The target is the cobalamin biosynthesis protein CbiX from Enterobacteriaceae, or possibly one domain of it.

Target sequence: MKLITLLNKHFDTDLKEYEDENGVNHPAIWVYEKGEDCEPVVVLKATEQPEIWKVGNVYSAITHNALLSETELKALVKAGKVMK

Starting binder: SDLNSYKAVLAFLKLLIKGINPDAEKEFNKVVEEAIEEGKKAGLSKEETYELATQRAVKLARKVLREHLKNN

Modelled complex:
């Protein structure tokens, strides 16, 4: 199951670019609480490694310390659903 | 407002950890609080302190996930 499909079970998502501090745009998944479209919970930012996501927010100065694999993110989101 | 921006990533990680193992939420809060105190003691900037807290939160998330997968 794709990451965005799992995310959409619990969140609303938007596939739009994220502009970094150097003005460069990157593919990203913007994640919102269900029913929200203004302030994201997090932004999952694409990296040069297609299976690695940088977890941040729209104002992110948190640059390198929240790198998670797509497999890890899927497992975390899936497990969180089951426990609730 | 800048502080709230850094806290969003931590809140997301906490939500995921809590969903896996509700008992891990207390450990998450402790890990983050200790990292913030260490950063302040070491004279780190707010950004450096929250990067430290995020590193430790990710480490905990991986540990919680690993333990979950072993037991399930």
């Amino acid at each position: 199951m794709k990451l965005i499909t799992l995310l959409n079970k619990h969140f609303d998502t938007d596939l739009k670019e994220y502009e970094d501090e150097n003005g460069v745009n990157h593919p990203a998944i913007w994640v919102y609480e269900k029913g929200e479209d203004c302030e994201p919970v997090v932004v999952l930012k694409a990296t040069e490694q297609p299976e690695i996501w940088k977890v941040g927010n729209v104002y992110s100065a948190i640059t390198h310390n929240a790198l998670l694999s797509e497999t890890e993110l899927k497992a975390l989101v899936k497990a969180g659903k089951v426990m609730k | 407002s800048d502080l709230n921006s850094y806290k969003a990533v931590l809140a997301f990680l906490k939500l995921l950890i809590k969903g896996i193992n509700p008992d891990a939420e207390k450990e998450f809060n402790k890990v983050v609080e200790e990292a913030i105190e260490e950063g302040k003691k070491a004279g780190l900037s707010k950004e450096e302190t929250y990067e430290l807290a995020t590193q430790r939160a990710v480490k905990l998330a991986r540990k919680v996930l690993r333990e979950h997968l072993k037991n399930n």

All structures and outcomes here are computed, not measured, so every statement about binding is a prediction.

## Mutant 1: A8->G + R62->A

In the starting binder, the first reference, A8 grazes target V41, V42 and N57. Binder R62 forms a salt bridge with target E72 and a hydrogen bond to the backbone of L67. The pair of mutations is predicted to destabilize the complex, and no reliable pose emerges. Losing the arginine's contacts or loosening the first helix with glycine could each be responsible.

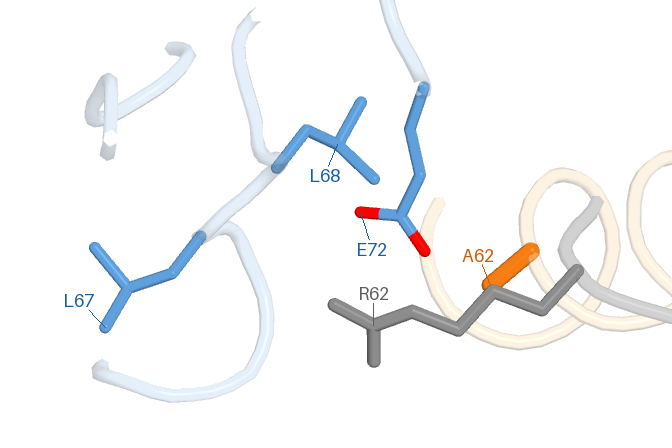
R62->A near target L67, L68 and E72, with the old side chain gray, the new one orange and target residues blue. Each close-up shows one of several predicted models, with close polar atoms joined by dashes; the discussion ignores those that don't recur across predictions.

## Mutant 2: V9->Q + E51->L

Binder V9 rests against target V55, G56 and I62, while E51 makes a backbone hydrogen bond with target N65. The calculation disfavors this mutant and cannot place it with confidence. A polar amide may suit the valine's largely nonpolar surroundings poorly, although the leucine could also contribute.

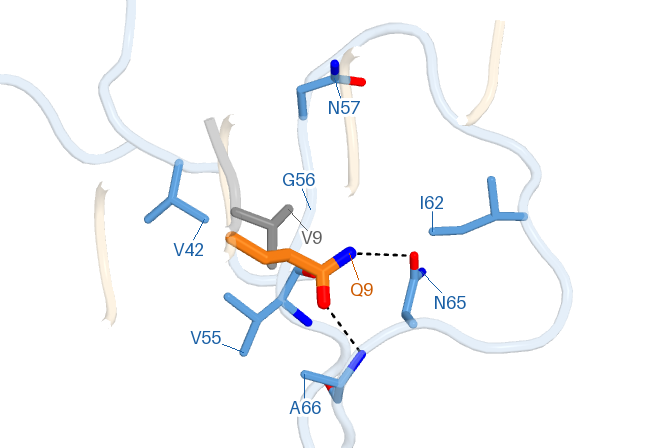
V9->Q with target V55, G56, I62 and nearby residues.

## Mutant 3: L65->S + H68->Y

In the binder's third helix, L65 touches target A75 and L76, and H68 touches A79. The result is a predicted gain, and both mutations enter the reference. S65 lies against target E72 and L76, while Y68 spreads over A75, K78 and A79. The smaller residue may let the helices settle together as the larger ring covers more surface, but their contributions are not separated.

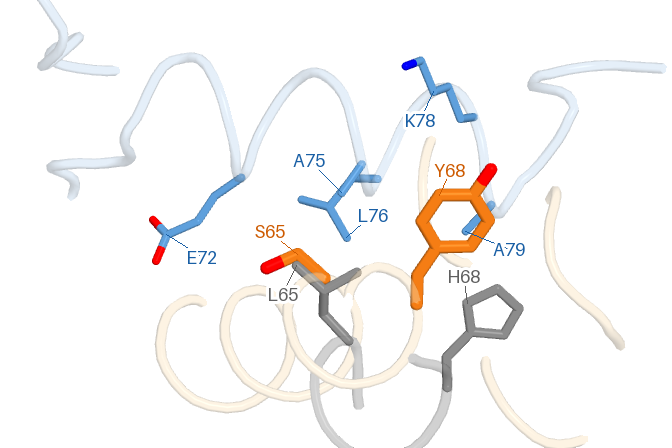
L65->S + H68->Y beside target E72, A75, L76, K78 and A79.

## Mutant 4: S5->A + E51->D

Binder S5 now only skims the target around N57 and S60, and the hydrogen bond from E51 to target N65 is present. This mutant is superior by the score and becomes the reference. A5 meets target I62, D51 has no persistent partner, and binder R62 adds a contact with target L68. Alanine may help through its helix preference and nonpolar methyl group, though the aspartate may share the credit.

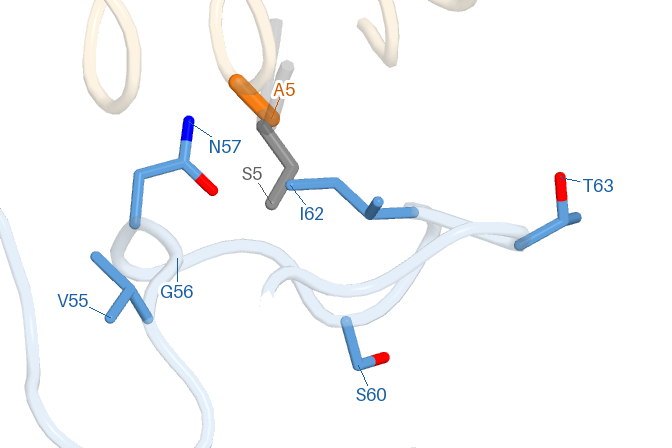
S5->A among target G56, N57, S60 and I62.

## Mutant 5: S65->L

Binder S65, which contacts target E72 and L76, reverts to its original leucine. A large predicted loss follows, with no dependable pose. Leucine was accommodated in the starting design, so the context probably matters: with Y68 and the other mutations present, there may no longer be room for it.

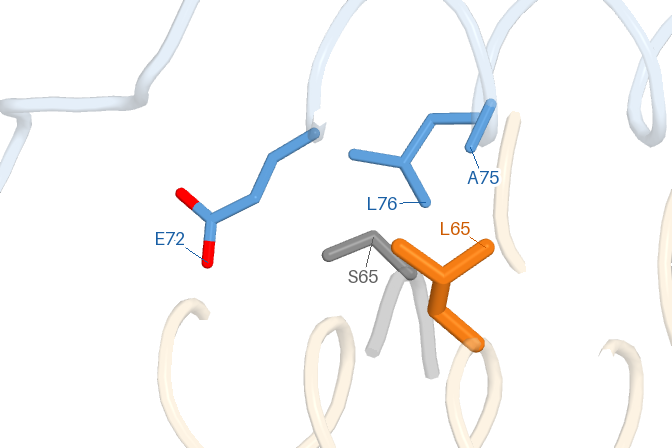
S65->L facing target E72, A75 and L76.

## Mutant 6: A5->Y + R66->K

Binder A5 touches target I62, and R66 forms a second salt bridge to target E72. Together the mutations are predicted to be strongly deleterious, and the binder's position becomes uncertain. Tyrosine may crowd the space that held a methyl group, and lysine may not reproduce the arginine's pairing.

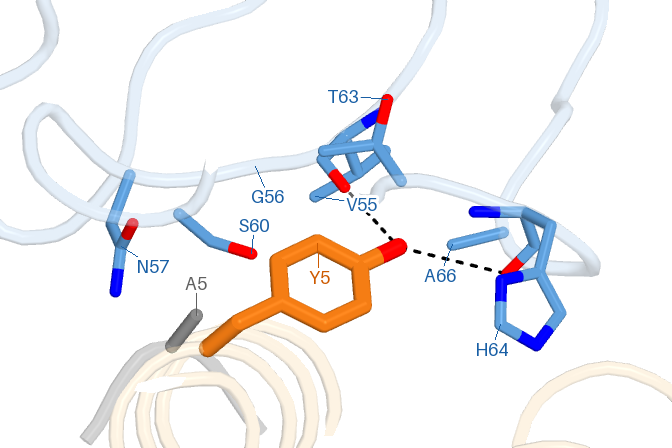
A5->Y near target V55, G56, N57, S60 and T63.

## Mutant 7: R62->H

Binder R62 lies along target L68, pairs with E72 and hydrogen bonds to the L67 backbone. Its replacement is predicted to be neutral, so the reference stands. H62 still touches L68 and makes a hydrogen bond to E72, while binder V9 gains target A66. These contacts apparently offset the missing salt bridge and backbone bond.

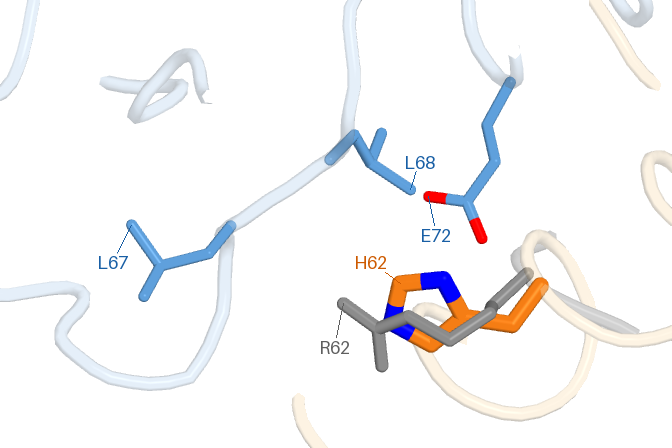
R62->H with target L67, L68 and E72.

## Mutant 8: A8->L

Binder A8 makes only glancing contact with target V41, V42 and N57. Leucine here is strongly disfavored by the calculation. It brushes the same residues, plus E39 and P40, without settling against any, and binder F12 loses target V55. The added bulk may prop the first helix away from the target's strands.

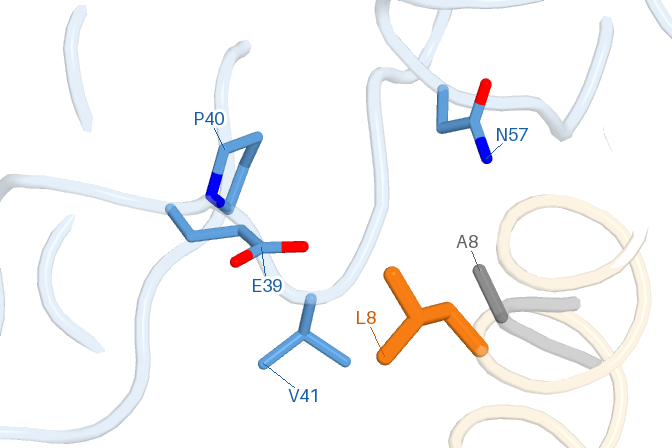
A8->L beside target E39, P40, V41 and N57.

## Mutant 9: L13->I

Binder L13 is just within reach of target L68. The isomer brings no clear predicted change and is not kept. I13 grazes target V55 and the pose shifts: binder D2 and A5 gain target Y59 and A8 gains V41, while V9 and F12 give up V55 and F12 also loses V41. The trade seems roughly even.

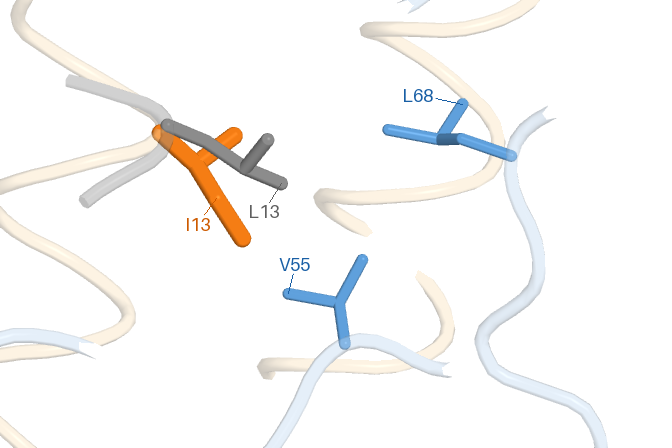
L13->I near target V55 and L68.

## Mutant 10: R62->N

The binder arginine that engages target L67, L68 and E72 now gives way to a short, neutral amide. This is predicted to destabilize the complex severely, and no trustworthy pose remains. Asparagine probably cannot both cover L68 and bond to E72, as arginine and the histidine ring do.

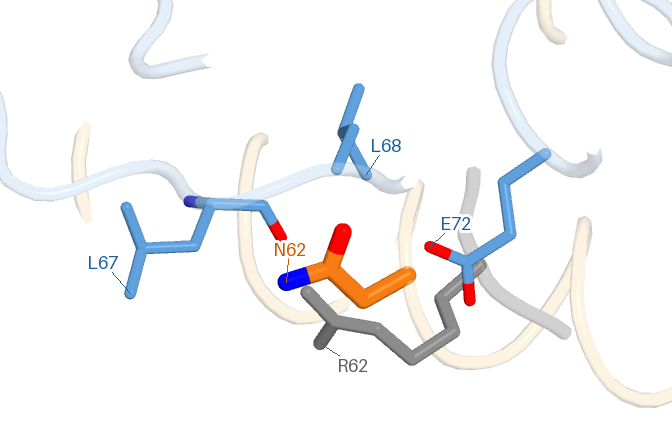
R62->N opposite target L67, L68 and E72.

## Mutant 11: G19->L + L69->N

Binder G19 lies loosely beside target A79, G80, M83 and K84, and L69 leans on T71 and A75. The mutant is far inferior by the score, and its placement is unresolved. Leucine may not fit where glycine sat, or asparagine may sacrifice useful nonpolar contact.

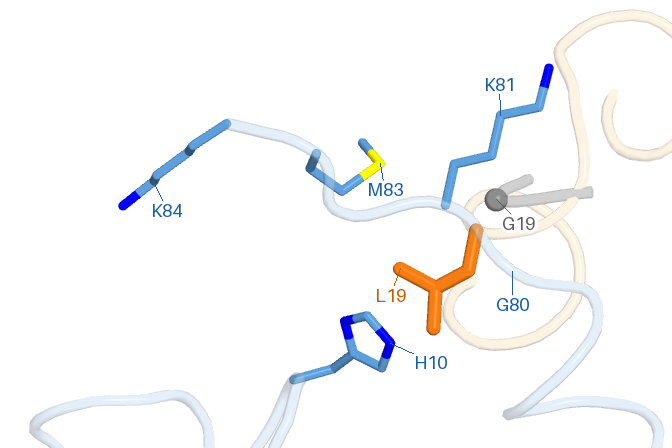
G19->L near target G80, K81, M83 and K84.

## Mutant 12: S65->N

Binder S65, next to target E72 and L76, is exchanged for a larger polar residue. The predicted loss is again large, with no convincing pose. Since both leucine and asparagine fare badly in this background, small size probably matters more here than polarity.

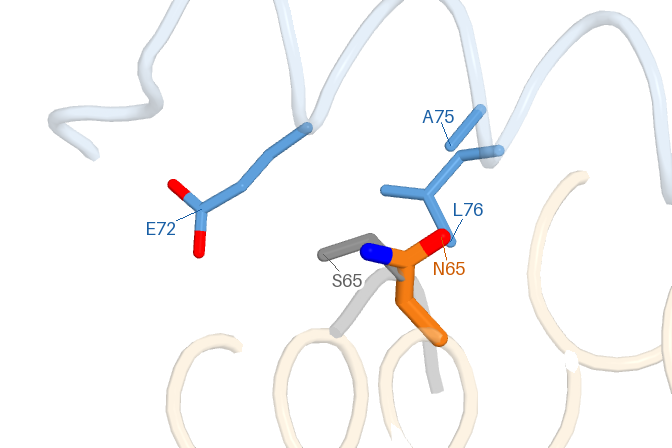
S65->N alongside target E72, A75 and L76.

## Mutant 13: A5->S + R66->K

The mutations replace binder A5, in contact with target I62, and R66, paired with target E72. The combination is predicted to be deleterious. S5 only skirts target G56, N57 and S60, K66 finds no lasting partner, and binder R62 loses target L68. Either mutation could explain this. Mutant 6 shares K66 and fares much worse, suggesting that position 5 tolerates serine better than tyrosine.

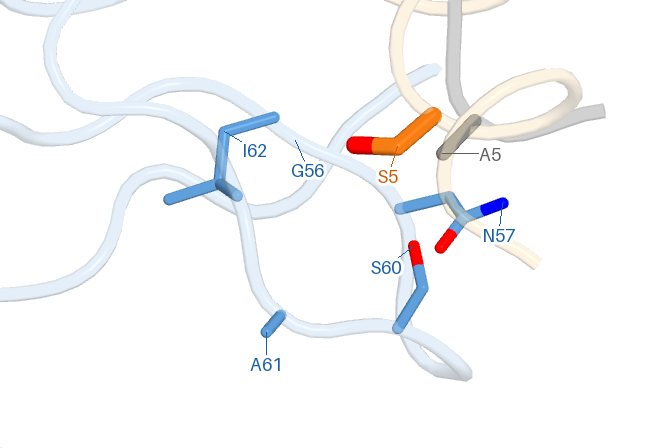
A5->S with target G56, N57, S60 and I62.

## Mutant 14: I20->F + A61->S

Binder I20 contacts target A79, and A61 lightly touches L76. The calculation disfavors the pair. Yet F20 reaches both A79 and M83, and S61 sits closer to L76, so the contacts do not explain the result. A hydroxyl beside a leucine is one possible cost.

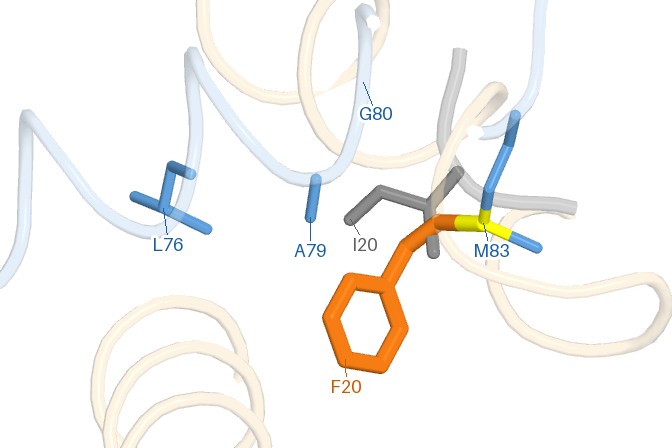
I20->F near target L76, A79, G80 and M83.

## Mutant 15: R62->K

Binder R62, with its contacts to target L67, L68 and E72, is replaced by another long cation. Lysine is predicted to stabilize the complex and joins the reference. It keeps the backbone hydrogen bond, the L68 contact and the salt bridge. Binder V9 gains target A66, while R66 loses its bridge to E72. The slimmer tip may fit better while preserving reach and charge, but the contacts offer no clear explanation.

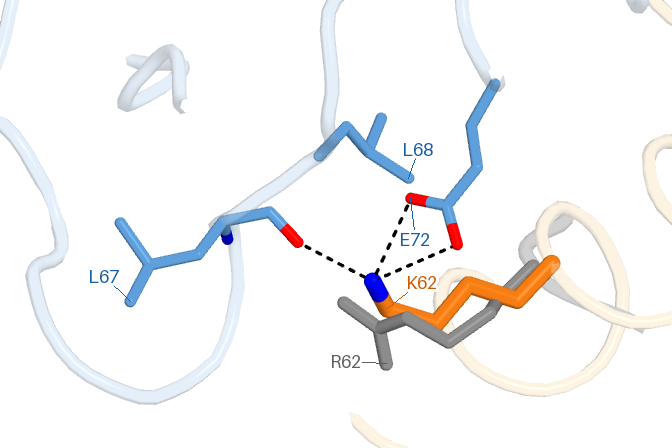
R62->K against target L67, L68 and E72.

## Mutant 16: L15->R

Binder L15, in the first helix, touches only target F11. Arginine is predicted to be beneficial and is carried forward. R15 retains F11, extends to V82 and K84, forms a salt bridge with E33 and hydrogen bonds to the M83 backbone. The pose shifts, bringing binder D2 and A5 onto target Y59 and reducing contacts at V9 and F12. Arginine's stem probably stands in for leucine while its charged tip reaches new polar partners.

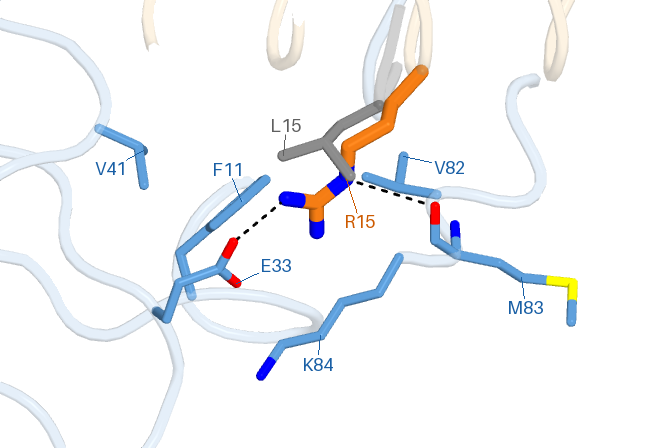
L15->R among target F11, E33, V82, M83 and K84.

## What the predictions favor

The best design is mutant 16, which carries S5->A + L15->R + E51->D + R62->K + L65->S + H68->Y. It is far superior to the start by the score, and its interface is modelled with confidence.

Final binder: SDLNAYKAVLAFLKRLIKGINPDAEKEFNKVVEEAIEEGKKAGLSKEETYDLATQRAVKLAKKVSREYLKNN

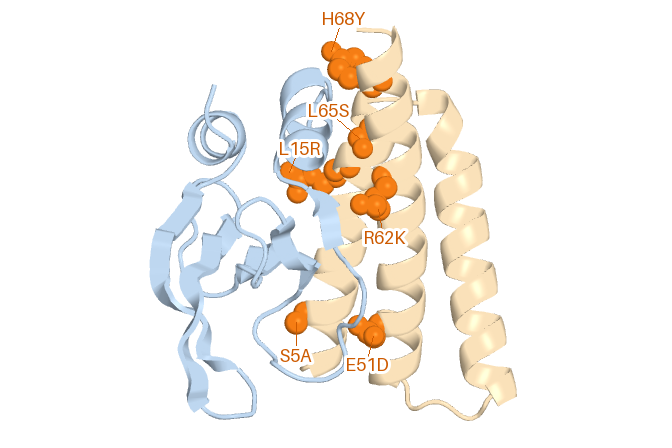
The final complex, with the target pale blue, the binder pale orange and side chains that differ from the start as orange spheres.

The predictions favor a mostly nonpolar interface with two long cations. In the final model, binder V9, F12, L16, I20 and V58 cover target V42, F11, V77, L76 and V55, and V9 also forms a backbone hydrogen bond with V41. Y68 and L69 lie along the target helix around A75. Most of these positions were never varied alone, so their roles are inferred from structure.

Single mutations give the firmest evidence. Binder position 15 favors arginine, which spans target F11 and E33. Position 62 favors lysine, running past target L68 to E72, with arginine and histidine as lesser options. The final model also shows binder R66 paired with E72 again and D51 hydrogen bonded to target T63.

Small side chains are preferred at binder positions 8 and 65, and probably 5. The calculation argues against leucine at 8, leucine or asparagine at 65 in the Y68 background, and asparagine at 62. More tentatively, it also discourages a large ring at 5 and polar replacements for V9 or L69.